An aspartate on one of the target's helices is the landmark of this site: it hydrogen-bonds to the backbone at the start of the binder's first helix, beside a patch of leucines. The target is a DUF2787 family protein from Aeromonas, possibly one domain of it, and the binder is an 89-residue minibinder. All structures and binding outcomes here are computed, and none comes from an experiment.

Target: MTIPFIQEGLPLPVGAPLMALLSQALHQQDINLAEHQHIVFNFLNLNYHPLKGGYHPVEIQIARQEAGWQIETIRDLCYAGYHKMCGLEPELAFDFANLRFEHIYLGELEREEASDLYRLWERNFCAYHAIGAYQLTLQLDASYVSTH

Starting binder: MTALFRKVLKLIENLAQNPGNYEEEQLSRMFSFFANVLERFLDDEEAEEIVERFEEIADDFGNVAERLEEIIAQLRKVLDDRDDEDEDR

Predicted complex (target, then binder):
């Protein structure tokens, strides 16, 4: 609601619902945007289970730029494994900074394919958030590259 | 949505050729993913049928290739109908 997200030049159709969701989350946490350069949103459902399933963890990274805040990455994680090993891995990764879009089963995605998948992902994520599926943890100006 | 549908259909086609390359747990997770994507492309009745077909395969993993080919044929028909409506192609 008050976050000036950069929309110009985004390679995928990031919509107002996601931007409003992130803005509201920061407002509810009383975050002073002027004091921060990088924010990581971690949306978690503690009941997500390798066998029973549930709502996947979602990681969204944003960074301050001259014209506003840039969405840098969105990762949707799942339990996946080969040879009966099971750990959290990115099922879906949108890397806007490097223009690289991947899905664990589909591999690297071309822009049109990624746009289609992004629309599906955003609709589902926003719907799940609206019904209270997630606990939110924020990392402010942290240098964590991977916490999973 | 058609670009993603085509990519998922291609993956299902590849899977049908060599389903024994995957463990049953992998197949089940892939089927759930296919169902989620395909539900957005199909009408409710088509989607319910496709989901049921995937669930039947995952119940006993019998005749996986043959059952996947039946799903593929159904999905190709849906895709062909949409191509008839898309004159820019």
């Amino acid at each position: 609601m008050t976050i000036p997200f950069i929309q110009e030049g985004l390679p995928l159709p990031v919509g107002a619902p996601l931007m409003a969701l992130l803005s509201q989350a920061l407002h509810q946490q009383d975050i002073n945007l002027a004091e921060h350069q990088h924010i990581v949103f971690n949306f978690l459902n503690l009941n997500y289970h390798p066998l029973k399933g549930g709502y996947h963890p979602v990681e969204i990274q944003i960074a301050r730029q001259e014209a506003g805040w840039q969405i840098e990455t969105i990762r949707d994680l799942c339990y996946a494994g080969y040879h009966k090993m099971c750990g959290l891995e990115p099922e879906l990764a949108f890397d806007f900074a490097n223009l690289r879009f991947e899905h664990i089963y589909l591999g690297e995605l071309e822009r049109e394919e990624a746009s289609d998948l992004y629309r599906l992902w955003e609709r589902n994520f926003c719907a799940y958030h609206a019904i209270g599926a997630y606990q939110l943890t924020l990392q402010l100006d942290a240098s964590y590259v991977s916490t999973h | 949505m058609t670009a993603l549908f085509r990519k998922v259909l291609k993956l299902i086609e590849n899977l049908a050729q060599n389903p024994g390359n995957y463990e049953e747990e992998q197949l089940s997770r892939m089927f759930s993913f296919f169902a989620n994507v395909l539900e957005r492309f199909l009408d409710d009745e088509e989607a319910e049928e496709i989901v049921e077909r995937f669930e039947e395969i995952a119940d006993d993993f019998g005749n996986v290739a043959e059952r996947l080919e039946e799903i593929i044929a159904q999905l190709r028909k849906v895709l062909d109908d949409r191509d008839d409506e898309d004159e820019d192609r």

Residues discussed below belong to the binder if numbered up to 41, and to the target from 50 upward. Each trial edits the template, meaning the best design so far.

## Trial 1: E24D/R40D

Both edits lie in helix 2. E24 has no steady target contact, while R40 rests against L120 and R123, putting two positive charges close together. The predicted effect is neutral, and the template stays. D40 forms a salt bridge with R123, but the better charge match brings no net gain in this combination.

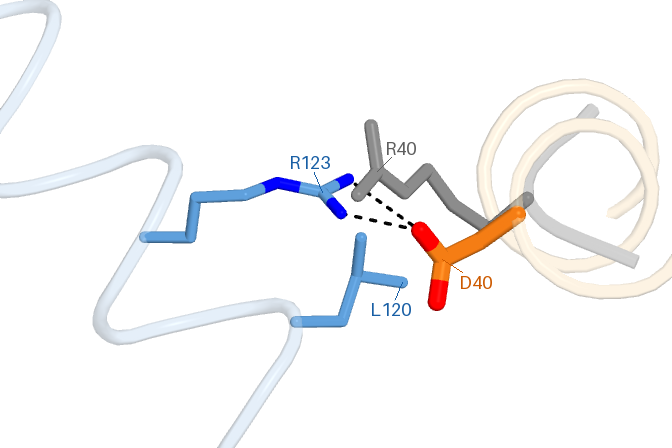
R40D beside target L120 and R123, with the old side chain gray, the new one orange and target residues blue. Each close-up shows one of several predicted models, with close polar atoms joined by dashes; only those that persist from model to model count as bonds in the text.

## Trial 2: L4W/R40A

L4, in helix 1, packs against D116 and L117 and hydrogen-bonds to D116 through its backbone. R40 lies by L120 and R123. The pair is predicted to diminish binding sharply, and no reliable pose emerges. Tryptophan may be too bulky here, though R40A could contribute.

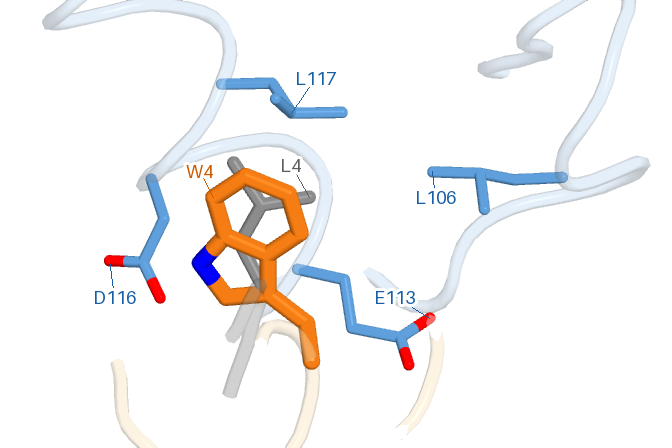
L4W with target L106, E113, D116 and L117.

## Trial 3: L11I/F33L

L11 in helix 1 and F33 in helix 2 both contact Y105 and L106, and F33 also reaches H103. Predicted binding is essentially unchanged, so neither edit is kept. L33 retains all three partners, while I11 loses Y105 and K7 loses its salt bridge to E113. This patch seems to tolerate similar hydrophobic shapes.

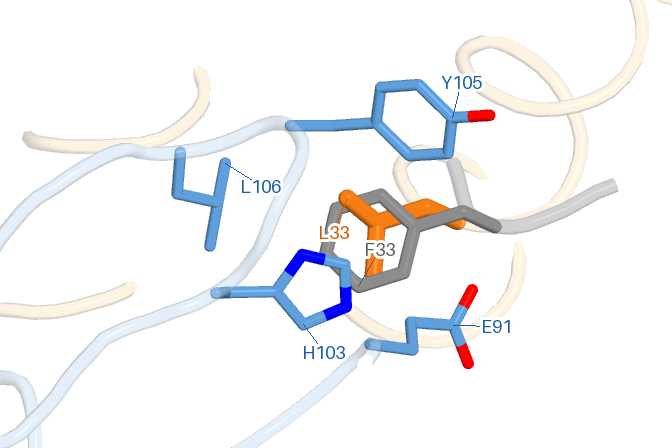
F33L with target E91, H103, Y105 and L106.

## Trial 4: G20E/R29K/A35I/N36E

G20, in a loop, and A35, in helix 2, make no steady contact. On that helix, R29 grazes Y79, A80, G81 and Y105, and N36 grazes L120. The set is predicted to boost binding and becomes the template. K29 hydrogen-bonds to the backbone of Y79, while E36 packs on L120 and hydrogen-bonds to N124. E20 and I35 stay off the target. The new polar contacts plausibly secure helix 2, although no edit can be credited alone.

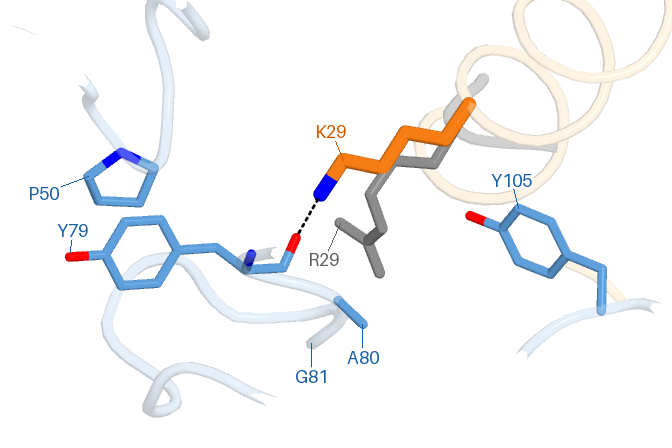
R29K with target P50, Y79, A80, G81 and Y105.

## Trial 5: T2N/V8A/L11I/Q26L

T2 brushes D116, V8 contacts L106, L11 contacts Y105 and L106, and Q26 lies against Y82. The complex is predicted to be about as stable as before, and the template stands. N2 still brushes D116, A8 scarcely reaches L106, and I11 loses Y105. The K7 salt bridge also goes. L26 shifts onto Y105, perhaps offsetting these losses.

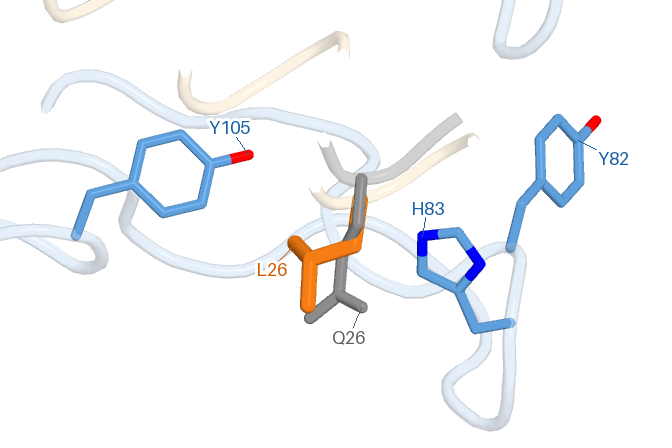
Q26L with target Y82, H83 and Y105.

## Trial 6: L4F/K7R/Q26M/F41M

L4 sits on D116 and L117, and K7 lies along L106 and L109 while pairing with E113. Q26 touches Y82, and F41 has no steady partner. The predicted effect is strongly negative. Yet F4 adds contacts with L106 and L120, R7 adds hydrogen bonds to the backbone of L106 and E108, and M26 keeps Y82. E36 does come off L120, but the contacts do not explain so large a drop.

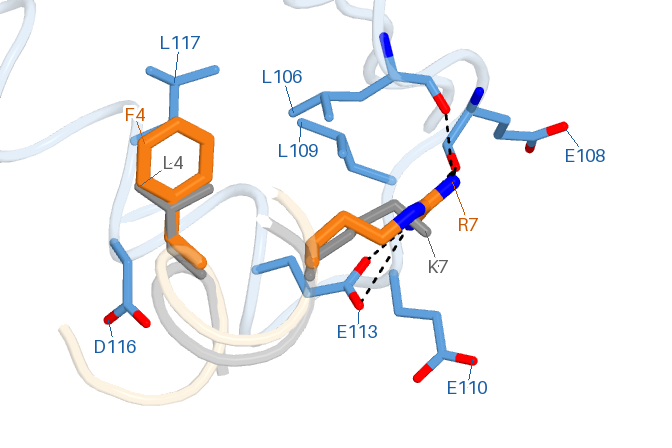
K7R and L4F with target L106, E108, L109, E110, E113, D116 and L117.

## Trial 7: A3Y/L4H/K7N/M30K

A3 lies against E112 and E113 and, like L4, bonds to D116 through its backbone. L4 also touches L117, K7 pairs with E113, and M30 packs on Y105. These edits are predicted to destabilize the complex severely. The binder adopts another pose, with Y3 hydrogen-bonding to E91 and H103, H4 and N7 on L120, and K30 at L106. Changing so much of helix 1 probably undoes its original fit.

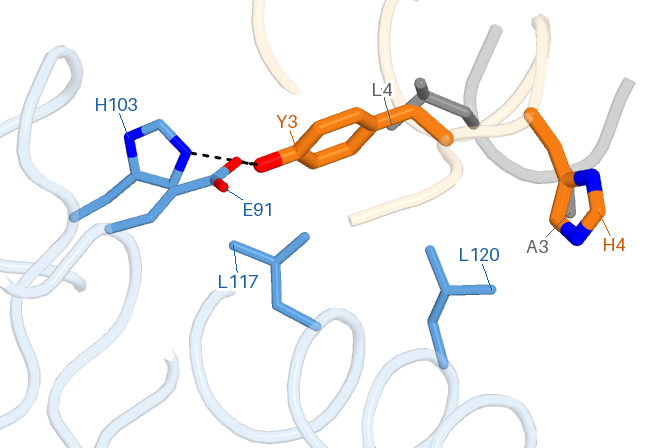
A3Y and L4H with target E91, H103, L117 and L120, the old binder overlaid on the new pose.

## Trial 8: L4H/K7L/K29R/F33D

The original residues span the interface: L4 at D116 and L117, K7 at E113, K29 at Y79, and F33 on H103, Y105 and L106. Predicted binding diminishes drastically, leaving no dependable pose. Likely costs include the lost positive charge at 7 and a carboxylate pushed into a largely nonpolar patch at 33.

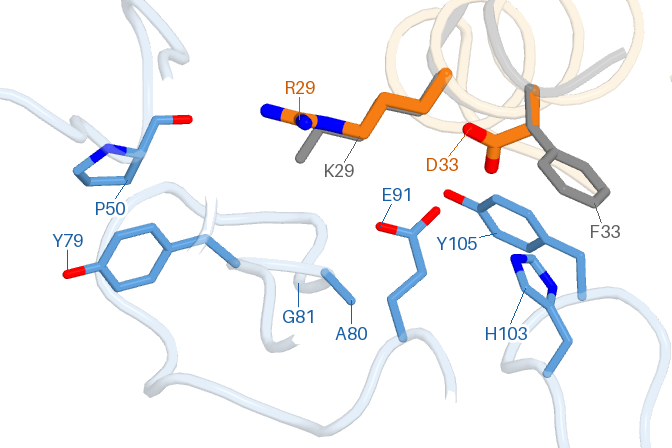
F33D and K29R, overlaid on the earlier pose, with target P50, Y79, A80, G81, E91, H103 and Y105.

## Trial 9: E25L/F41Q

In helix 2, E25 skims P50 and G81, and F41 makes no steady contact. No real change in binding is predicted, and the template remains. L25 only skims L51 and Q41 stays clear, so both positions appear peripheral.

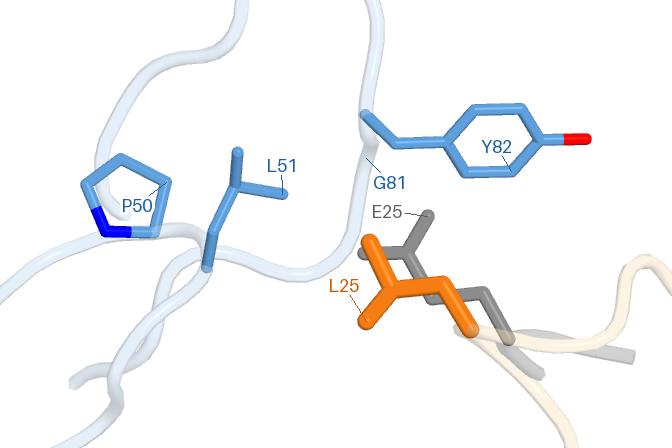
E25L with target P50, L51, G81 and Y82.

## Trial 10: L4G/K29V

L4 packs on D116 and L117, and K29 bonds to the backbone of Y79. A large negative effect is predicted, with no convincing pose. Glycine removes the packing side chain and tends to loosen helices, while valine's side chain cannot hydrogen-bond. Either could matter.

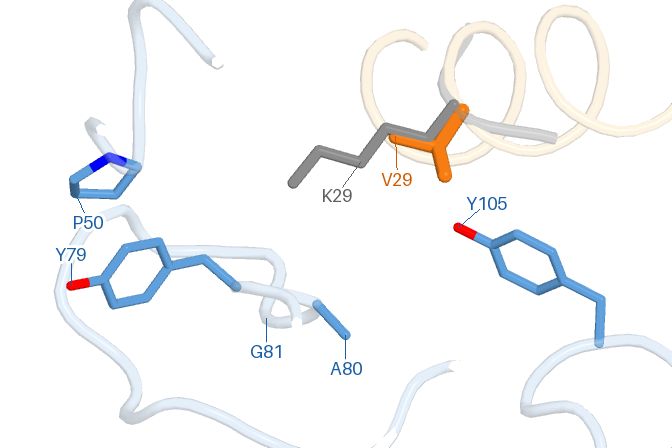
K29V, overlaid on the earlier pose, with target P50, Y79, A80, G81 and Y105.

## Trial 11: L4F/V8K/E25Q/M30V

L4 contacts D116 and L117, V8 contacts L106, M30 contacts Y105, and E25 grazes P50 and G81. The variant is predicted to destabilize the complex greatly, and its placement is uncertain. A ring at 4 and a charge at 8 may both disrupt packing on the target's leucines.

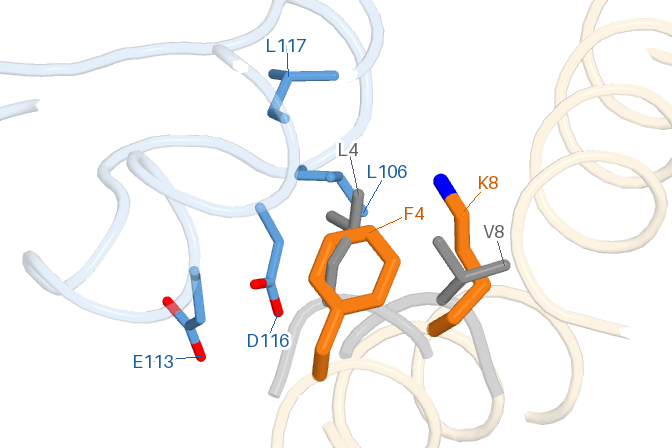
L4F and V8K, overlaid on the earlier pose, with target L106, E113, D116 and L117.

## Trial 12: V8I/K29R

V8 sits against L106, and K29 donates a hydrogen bond to the Y79 backbone. Together the edits are predicted to diminish binding, so they are dropped. I8 keeps L106, but R29 only brushes Y79, G81 and Y105, and E36 leaves L120. Lysine may suit this backbone site better than arginine, as trial 4 also suggests, though the added bulk at 8 could play a part.

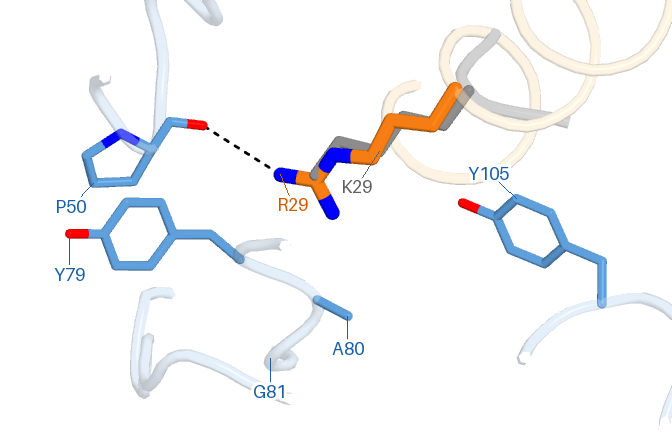
K29R with target P50, Y79, A80, G81 and Y105.

## Trial 13: L4N/Q26D

L4 rests on D116 and L117, and Q26 on Y82. Here the predicted effect is heavily negative, and no pose can be trusted. Asparagine is close to leucine in size but polar, suggesting that position 4 needs hydrophobic character too. D26 may add its own penalty.

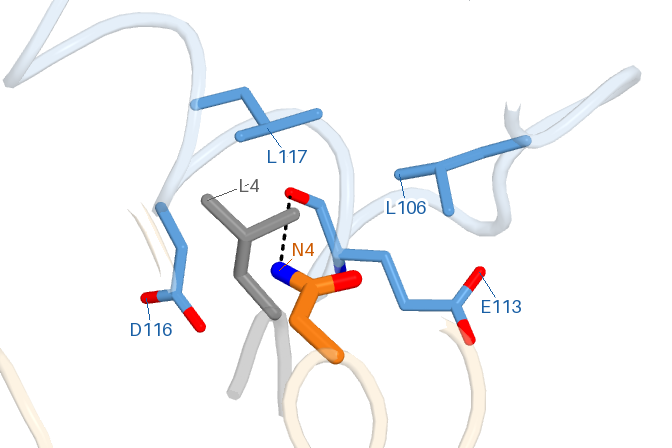
L4N with target L106, E113, D116 and L117.

## Trial 14: A3L/L4R/K29S/E36F

A3 and L4 bond to D116 through their backbones, K29 bonds to Y79, and E36 to N124. This combination is predicted to diminish binding steeply. The pose changes: L3 has no steady contact, R4 pairs with E113, S29 bonds to N124 and Y128, and F36 lands on D116 and L117. These contacts apparently cannot replace the original anchors.

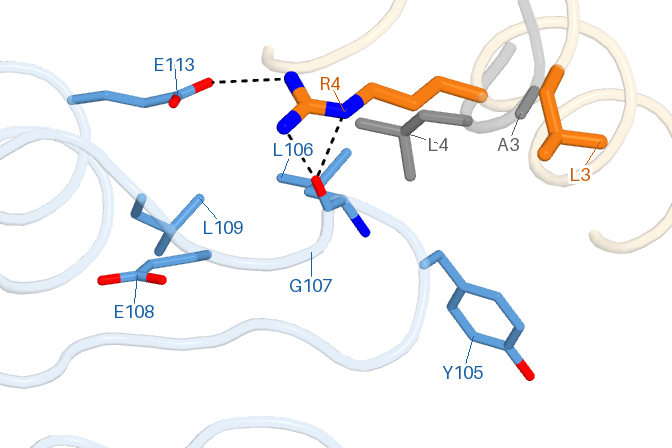
L4R and A3L with target Y105, L106, G107, E108, L109 and E113, the old binder overlaid on the new pose.

## Trial 15: E23D/E25F

E23, in the loop before helix 2, lightly touches Y82, and E25 skims P50 and G81. The predicted effect is negligible, and the template is retained. D23 packs on Y82, and F25 spreads over L51, A80, G81, H83 and C86. Meanwhile K29 trades Y79 for the P50 backbone and E36 leaves L120, so gains and losses may cancel.

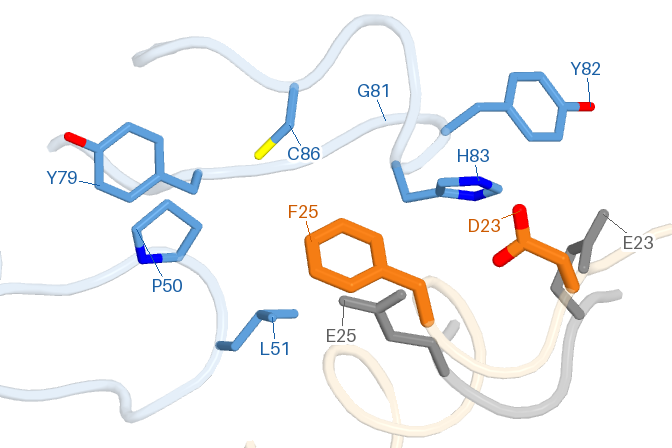
E25F and E23D with target P50, L51, Y79, G81, Y82, H83 and C86.

## Trial 16: T2N/L4H

T2 only grazes D116, whereas L4 packs on it and on L117. Severe destabilization of the complex is predicted, without a credible pose. Since T2N was tolerated in trial 5, the polar histidine ring at 4 is the likelier cause.

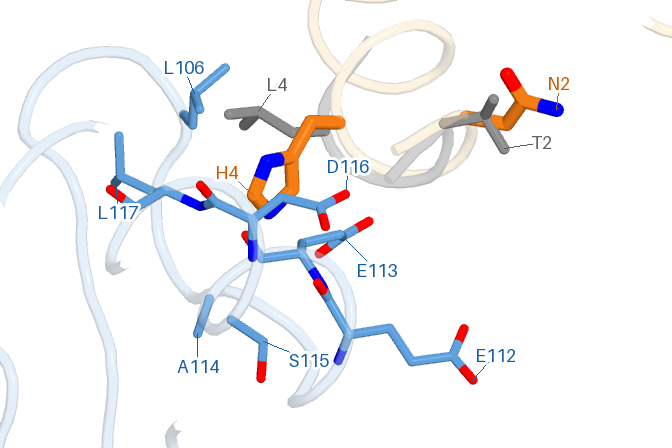
L4H and T2N, overlaid on the earlier pose, with target L106, E112, E113, A114, S115, D116 and L117.

## Trial 17: M1G/R40D

M1, at the N-terminus, bonds to D116 through its backbone, and R40 sits near the like-charged R123. The predicted effect is positive, and both edits enter the template. G1 only brushes D116, while D40 packs on L120 and forms a salt bridge with R123. Turning repulsion into attraction is a plausible reason, but R40D gave no net gain in trial 1, so M1G or the surrounding edits may matter too.

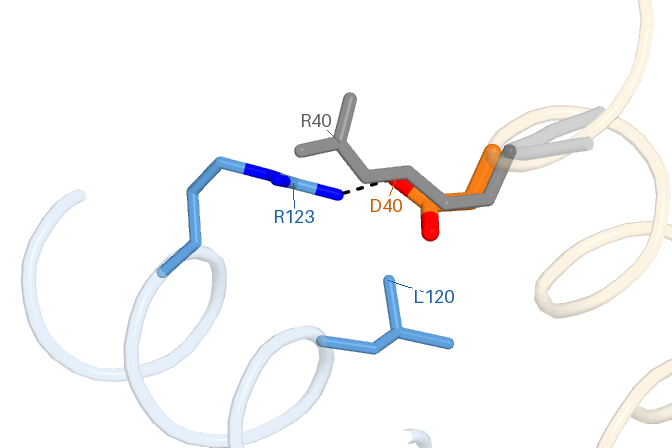
R40D with target L120 and R123.

## Trial 18: A3P/E23T/E25A/M30Q

A3 touches E112 and E113 and bonds to D116. In this template E23 and E25 both pack on Y82, and M30 on Y105. The edits are predicted to destabilize the complex and are not kept. Proline lacks a backbone NH, and P3 loses the D116 bond. T23 and A25 leave Y82, and V8 leaves L106, while Q30 keeps Y105. The losses probably add up.

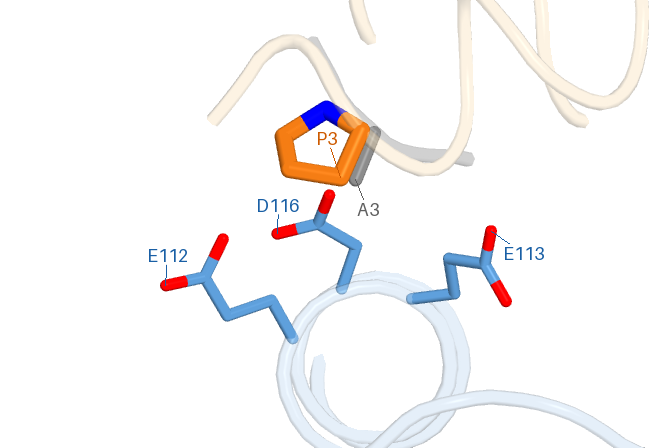
A3P with target E112, E113 and D116.

## The resulting design

The best design comes from trial 17. It carries M1G/G20E/R29K/A35I/N36E/R40D and is predicted to bind better than the start, with a confidently modelled interface.

Final binder: GTALFRKVLKLIENLAQNPENYEEEQLSKMFSFFIEVLEDFLDDEEAEEIVERFEEIADDFGNVAERLEEIIAQLRKVLDDRDDEDEDR

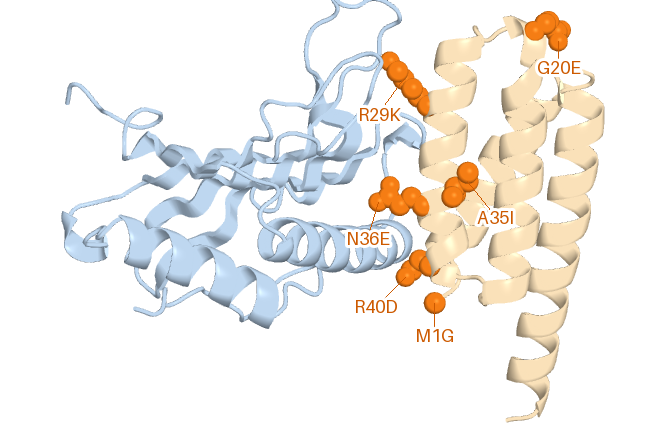
The final complex, with the target pale blue, the binder pale orange and side chains that differ from the start as orange spheres.

## What this target wants

The predictions favor a helix 1 that presents the backbone of positions 3 and 4 to D116, with alanine at 3, leucine at 4 against L117, and lysine at 7 near E113. Every variant replacing L4, whether with an aromatic, polar, charged or tiny residue, is predicted to bind far worse, although each carries other edits too.

Hydrophobic side chains at 8, 11, 30 and 33 cover Y105 and L106, with some latitude in shape. Along helix 2, the predictions favor lysine at 29 for the Y79 and G81 backbone, glutamate at 36 for N124, and aspartate at 40 for R123. Positions 23, 25 and 26 meet Y82 at a more forgiving edge, where extra packing brings no predicted gain.

Above all, the predictions argue against replacing L4. More tentatively, they disfavor proline or bulky residues at 3, charges at 8, 30 or 33, and giving up the lysine at 29.